Engineer: The target is a DinB-like domain-containing protein from Flavobacteriaceae, possibly one domain of it: MNTKLIDSLLNTLFKSKNLLIEINDSSYCCKEVGPYYSSVGSHIRHVLDFYKCIFNGLEKKYVNLVSRERDQRIENDCNCAISEIEAIADKLKALNDIDLNLLLNVEDDLGNGNITLQYTLAALLAQANGHAIHHYAIIGYILDRLDIEIEDENFGYNPTTPKNVLKNTKAS

The starting design is an 83-residue minibinder: NPIADGFRALIASLRAAYASGPDRDQAREVLRVGYKQAKAIKKAAKYLLKHGKLSDGERRSRRRQFNQLIEQARQALSKITYI

The two are predicted to dock like this:
Amino acid sequence: MNTKLIDSLLNTLFKSKNLLIEINDSSYCCKEVGPYYSSVGSHIRHVLDFYKCIFNGLEKKYVNLVSRERDQRIENDCNCAISEIEAIADKLKALNDIDLNLLLNVEDDLGNGNITLQYTLAALLAQANGHAIHHYAIIGYILDRLDIEIEDENFGYNPTTPKNVLKNTKAS
Amino acid sequence: NPIADGFRALIASLRAAYASGPDRDQAREVLRVGYKQAKAIKKAAKYLLKHGKLSDGERRSRRRQFNQLIEQARQALSKITYI
Repeated sequence: MNTKLIDSLLNTLFKSKNLLIEINDSSYCCKEVGPYYSSVGSHIRHVLDFYKCIFNGLEKKYVNLVSRERDQRIENDCNCAISEIEAIADKLKALNDIDLNLLLNVEDDLGNGNITLQYTLAALLAQANGHAIHHYAIIGYILDRLDIEIEDENFGYNPTTPKNVLKNTKAS
Repeated sequence: NPIADGFRALIASLRAAYASGPDRDQAREVLRVGYKQAKAIKKAAKYLLKHGKLSDGERRSRRRQFNQLIEQARQALSKITYI
């Protein structure tokens, strides 16, 4: 059922919107956290690039996950990134009218050069969701190193992880 | 209870903001303010639960009450996020 999958994708995607509403551009762009010295903005751009690759290839039923646009405004400006998140969300909502069993040829590099795999659109979107959660987990470590607290205490956790709204103050 | 009243006021404000039919720019501002307020009230709740003069029974009851109100606030914020 399209609605259940699309709602799940939107829930995951909008975790990034809510994060970006809370932090400023200085924190978003900060590359001082080791070991990789990547910013929150870099990880958000990677999440959005995956979705952009899917939508750019949808009409031709050919998705290239190896090519990148590398729009630096997305990495450097929270409001620019929020606008892009909202544009991707609109495209995800429009998929409620599309057959998600549509077959796509997907070019990727798993570490030994380019290969082409066949995906359903639904399976590729599920991979985009897991890819987003991967980057959110990394962002969570960056935020902790920067001593930044955000409202979403479960940011970067899998959707099936039990939610912990208030911590037990005696057990800490 | 001022913490519970704080959550209830936030929830009412968010529901009223949603009902007003905001555009995306207005929704972003509502979310920015709403997340700041939710964070502040949650900090006060954590402080009370950790340092307050509460019996074990009172502490459990307040924690349960605050968790319910926090979930209602999250639901109200979520509706605005999806605009």

Where do they meet?

Analyst: Binder helices 2 and 3 cover a helical target surface that includes F14, N18, I21 and E86, an acidic loop from E149 to E153, and a loop around L166. All structures and outcomes here are computed, and none is measured. Each trial is compared with the parent, the leading design at that point.

Engineer: What does Y35L do? That helix 2 tyrosine touches target N18, E22 and E151, and hydrogen bonds to N18.

Analyst: Predicted binding is reduced, so the parent stays. The variant cannot be placed reliably on the target, but leucine may cover this patch less well than a ring.

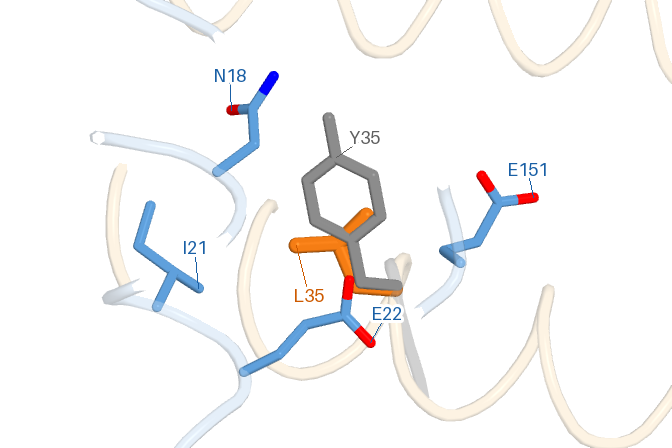
Y35L is overlaid on the parent's pose near target N18, I21, E22 and E151, with the old side chain gray, the new one orange and target residues blue. In every panel, a dashed line is a polar contact in that particular model; the text follows the consensus of the predictions, so the two can differ.

Engineer: How about R32L, K39Q, R59Q and R63M together? R32 touches target I21, K39 hydrogen bonds to the target's E149 backbone, R63 grazes the L166 loop, and R59 has no lasting contact.

Analyst: The set is predicted to destabilize the complex and is dropped. With no dependable pose, the loss cannot be traced to any one change.

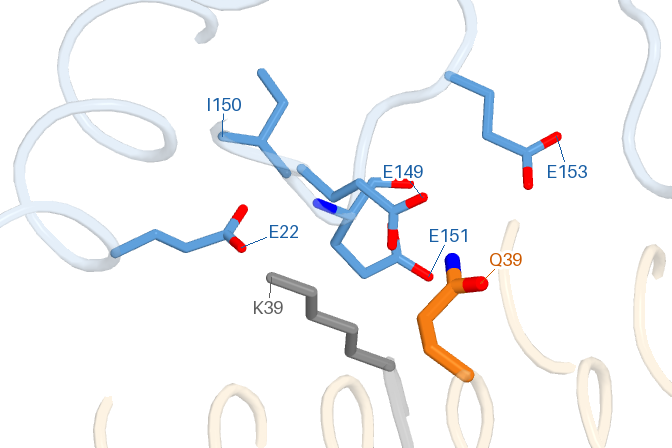
K39Q is overlaid on the parent's pose near target E22, E149, I150 and E151.

Engineer: And Y35F, which removes the hydroxyl from the ring beside target N18?

Analyst: Predicted binding is greatly improved, and this becomes the parent. F35 lies against target N18, E22, E151 and now I21, while binder K39 and K42 gain packing against I150 and E151 respectively. The patch probably suits a flat ring without a hydroxyl, which is costly to pull out of water.

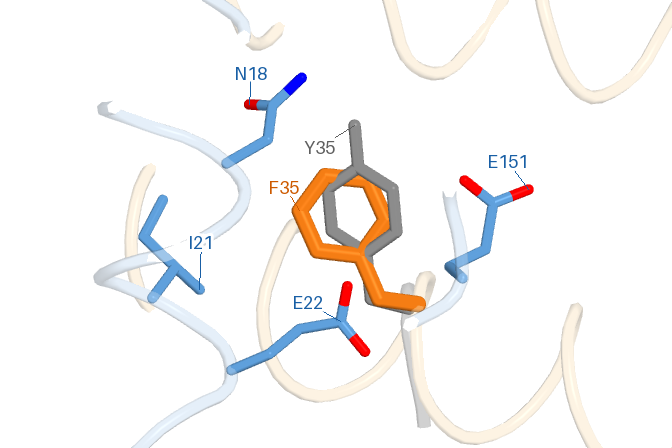
Y35F is shown with target N18, I21, E22 and E151.

Engineer: What about F35L, H51F, R62L and T81I? F35 has those ring contacts, and T81, on helix 3, touches target F14 and hydrogen bonds to K17 and N18. H51 and R62 have no regular target partners.

Analyst: They are predicted to destabilize the complex strongly and are discarded. No clear pose emerges. Losing the ring would fit Y35L, but this trial does not isolate it.

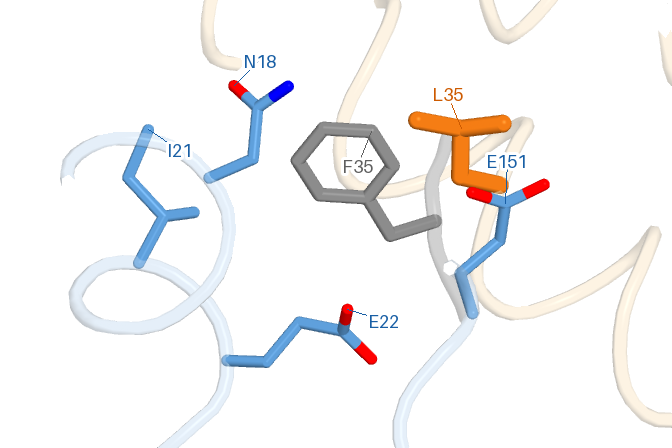
F35L is overlaid on the parent's pose near target N18, I21, E22 and E151.

Engineer: In this parent, R63 on helix 3 rests against target L166, K167 and N168, hydrogen bonding to N168. What does R63D do?

Analyst: Predicted binding is sharply reduced, so arginine stays. The variant's placement is uncertain, but an added negative charge may be unwelcome against a site with so many acidic residues.

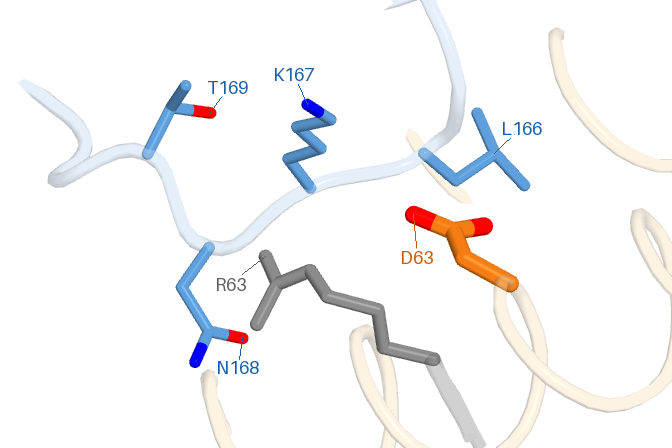
R63D is overlaid on the parent's pose beside target L166 through T169.

Engineer: And K42Y? This helix 2 lysine meets target E151 through packing, a salt bridge and a hydrogen bond to its backbone.

Analyst: The change is predicted to destabilize the complex greatly and is not kept. There is no trustworthy pose, though tyrosine cannot supply the positive charge that probably anchors the acidic loop.

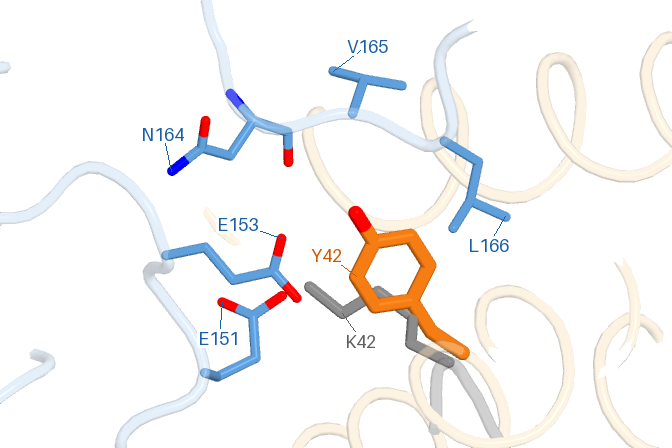
K42Y is overlaid on the parent's pose near target E151, E153 and L166.

Engineer: Farther along helix 2, L49 leans against target L166. What happens with L49Q?

Analyst: Predicted binding is much reduced, and leucine remains. The new contacts are unresolved, but a polar amide is plausibly a poor partner for the target's leucine.

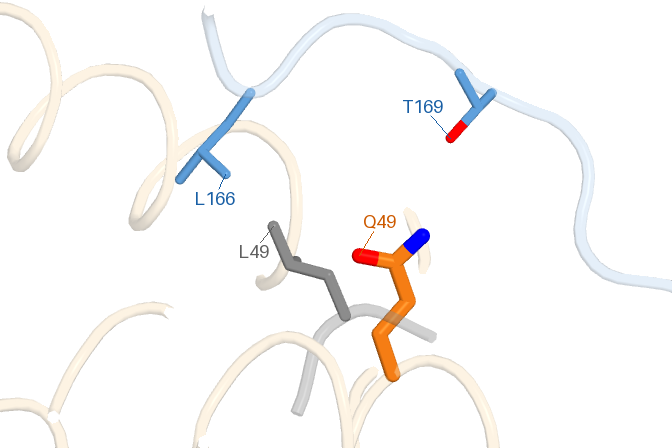
L49Q is overlaid on the parent's pose near target L166 and T169.

Engineer: What of K46N? That lysine, also on helix 2, forms a salt bridge with target E153 and touches L166.

Analyst: It is predicted to destabilize the complex severely, so the parent stands. No reliable pose results. Short, polar asparagine may offer neither the charge for E153 nor a nonpolar surface for L166.

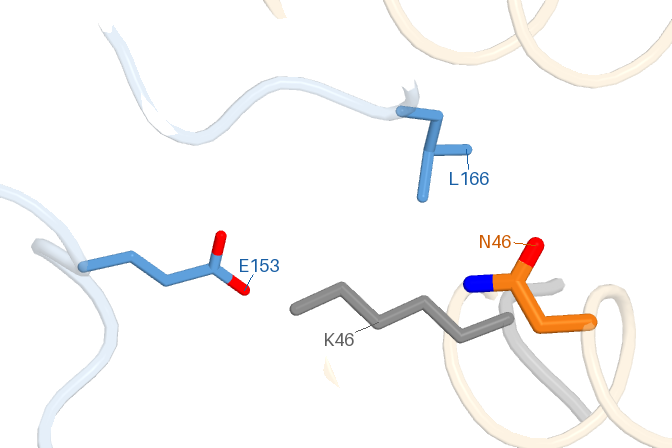
K46N is overlaid on the parent's pose near target E153 and L166.

Engineer: Y82, at the end of helix 3, touches target L10 and F14 and hydrogen bonds to N11 and, through its backbone, K93. How does Y82R fare?

Analyst: Predicted binding is about unchanged, and tyrosine stays. Arginine loses L10, keeps the other partners and adds a salt bridge with target D7, so loss and gain may cancel.

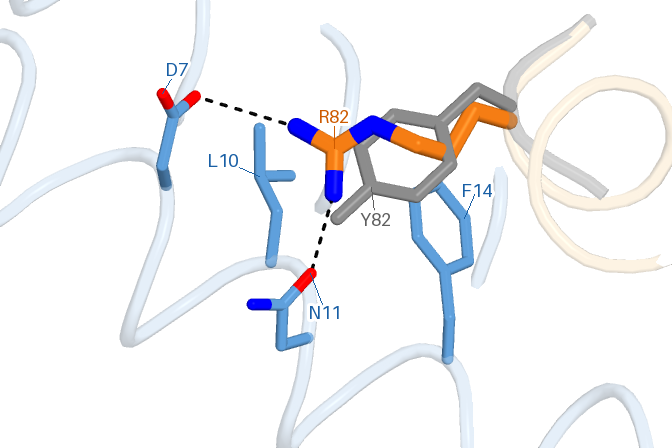
Y82R is shown with target D7, L10, N11 and F14.

Engineer: And A38L, where the helix 2 alanine only brushes target E151?

Analyst: That is predicted to stabilize the complex and is carried forward. L38 sits against E151, binder R74 gains packing and a salt bridge there, and K42 pairs with target E153. K42 loses its packing against E151, and Y82 a hydrogen bond to N11. Leucine probably fills space and helps seat the acidic loop among the binder's positive charges.

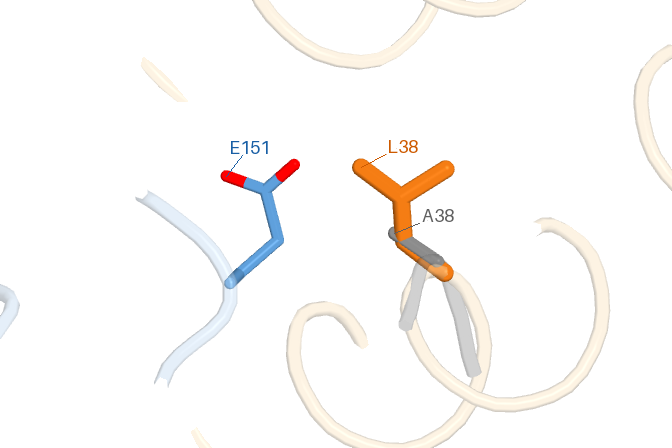
A38L is shown with target E151.

Engineer: What about A17V, I80V, T81V and Y82R? A17 and I80 lack persistent target contacts. T81 touches target F14 and K17 and hydrogen bonds to N18, while Y82 lies against L10 and F14.

Analyst: Predicted binding is greatly reduced, and none is kept. V81 loses the N18 hydrogen bond, and R82 again trades L10 for D7. Y82R alone was neutral in the previous parent, so the missing threonine hydroxyl is a suspect, though the other two valines could disturb the binder's fold.

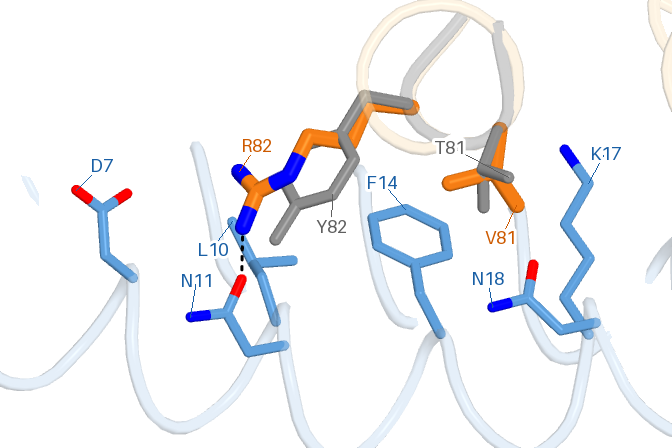
Y82R and T81V are shown with target D7, L10, N11, F14, K17 and N18.

Engineer: L38 now rests against target E151. What does L38W do?

Analyst: It is predicted to destabilize the complex strongly, so leucine stays. Tryptophan still touches E151, but binder R74 loses that residue and K42 loses its bridge to E153. The bulky ring probably crowds the loop away from those partners.

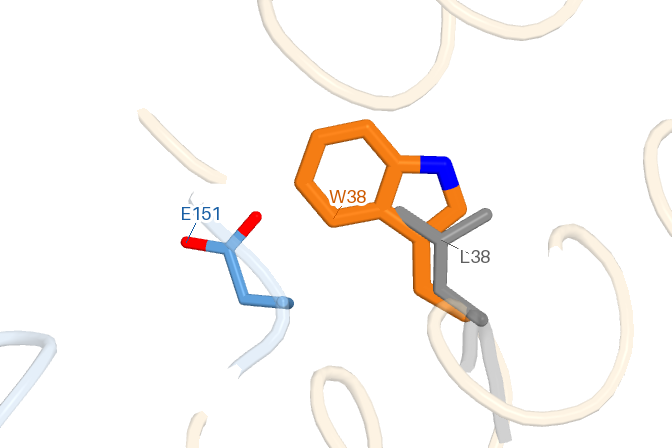
L38W is shown with target E151.

Engineer: And K39L? The lysine forms a salt bridge with target E22, hydrogen bonds to the E149 backbone, and touches I150 and E151.

Analyst: Predicted binding is essentially the same, and the parent is retained. Leucine lies against target E149 and I150 without the polar links. Its packing may compensate, or those links may contribute little.

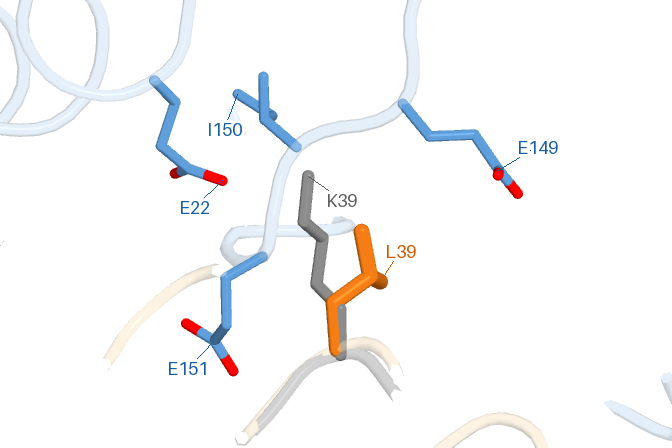
K39L is shown with target E22, E149, I150 and E151.

Engineer: How do R28H, K46L, R63G and E71K fare together? R28, on helix 2, touches target I82, hydrogen bonds to S83 and forms a salt bridge with E86. K46 meets target E153 and L166, R63 meets L166 and N168, and E71 has no consistent partner.

Analyst: Predicted binding is improved, and all four enter the parent. H28 touches target I21 and I82 and hydrogen bonds to E86, while L46 and G63 only skim the target. Binder R32 loses I21, and N67 its hydrogen bond to the L166 backbone. These contacts do not clearly explain the gain, and no single change can be credited. Still, neither K46 nor R63 is indispensable in this combination.

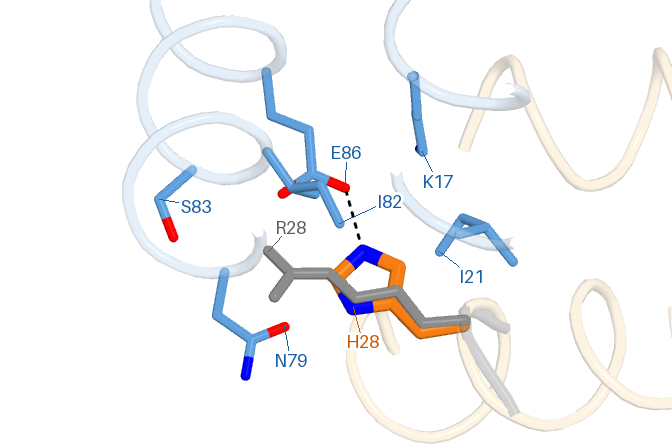
R28H is shown with target I21, I82, S83 and E86.

Engineer: What about Y82H, replacing the ring that lies against target L10 and F14?

Analyst: It leaves predicted binding roughly unchanged and is not adopted. Histidine loses L10 but touches F14 and hydrogen bonds to N11 and, through its backbone, K93. Tyrosine, arginine and histidine share these three partners, which may explain the tolerance.

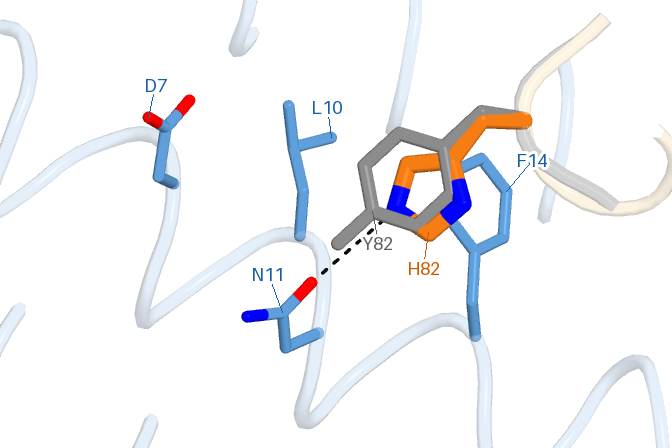
Y82H is shown with target D7, L10, N11 and F14.

Engineer: And H28R, L48E, T81V and Y82M? H28 meets target I21, I82 and E86, T81 meets F14, K17 and N18, and Y82 meets L10, N11, F14 and K93. L48 has no lasting target contact.

Analyst: The combination is predicted to destabilize the complex and is dropped. R28 regains S83 and the E86 salt bridge but loses I21, and binder N67 recovers its bond to L166. V81 loses N18, and M82 loses L10 and N11. Every set that replaces T81 fares worse, which suggests its hydroxyl matters, although no trial isolates it.

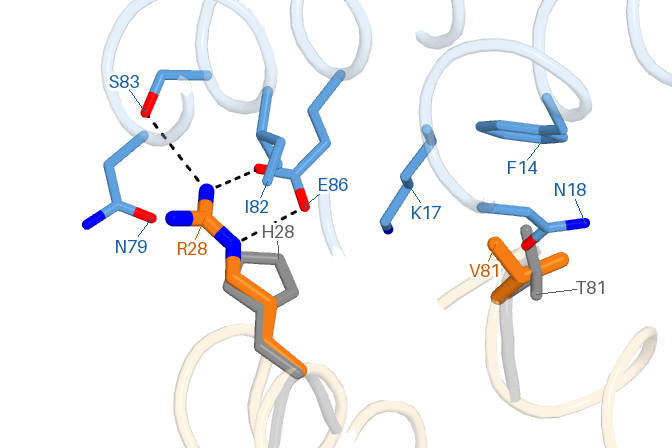
H28R and T81V are shown with target F14, K17, N18, I82, S83 and E86.

Engineer: Which design ranks highest overall?

Analyst: The one carrying Y35F, A38L, R28H, K46L, R63G and E71K, whose predicted binding is greatly improved over the start: NPIADGFRALIASLRAAYASGPDRDQAHEVLRVGFKQLKAIKKAALYLLKHGKLSDGERRSRGRQFNQLIKQARQALSKITYI

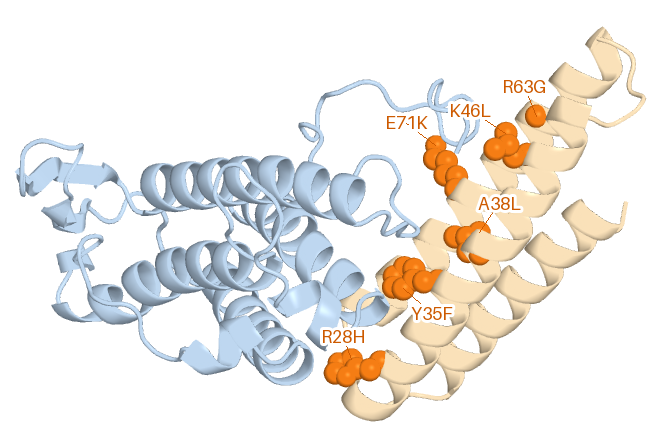
The whole final complex is shown with the target pale blue, the binder pale orange and side chains that differ from the start as orange spheres.

Engineer: So what does this target want from a binder?

Analyst: The predictions favor phenylalanine at binder position 35, against target N18, I21, E22 and E151, and a medium-sized nonpolar residue, leucine, at 38. Around them, they favor positive side chains facing the acidic loop, especially K42, with K43 and R74 also forming salt bridges. Leucine is preferred at 49, and threonine at 81, beside target N18, looks worth keeping. H28 is supported only as part of a group. Position 39 tolerates leucine, and 82 accepts several side chains that reach target N11 and F14.

The predictions argue against leucine or tyrosine at 35, tryptophan at 38, tyrosine at 42, and asparagine at 46, glutamine at 49 or aspartate at 63, the three positions tested singly near target L166.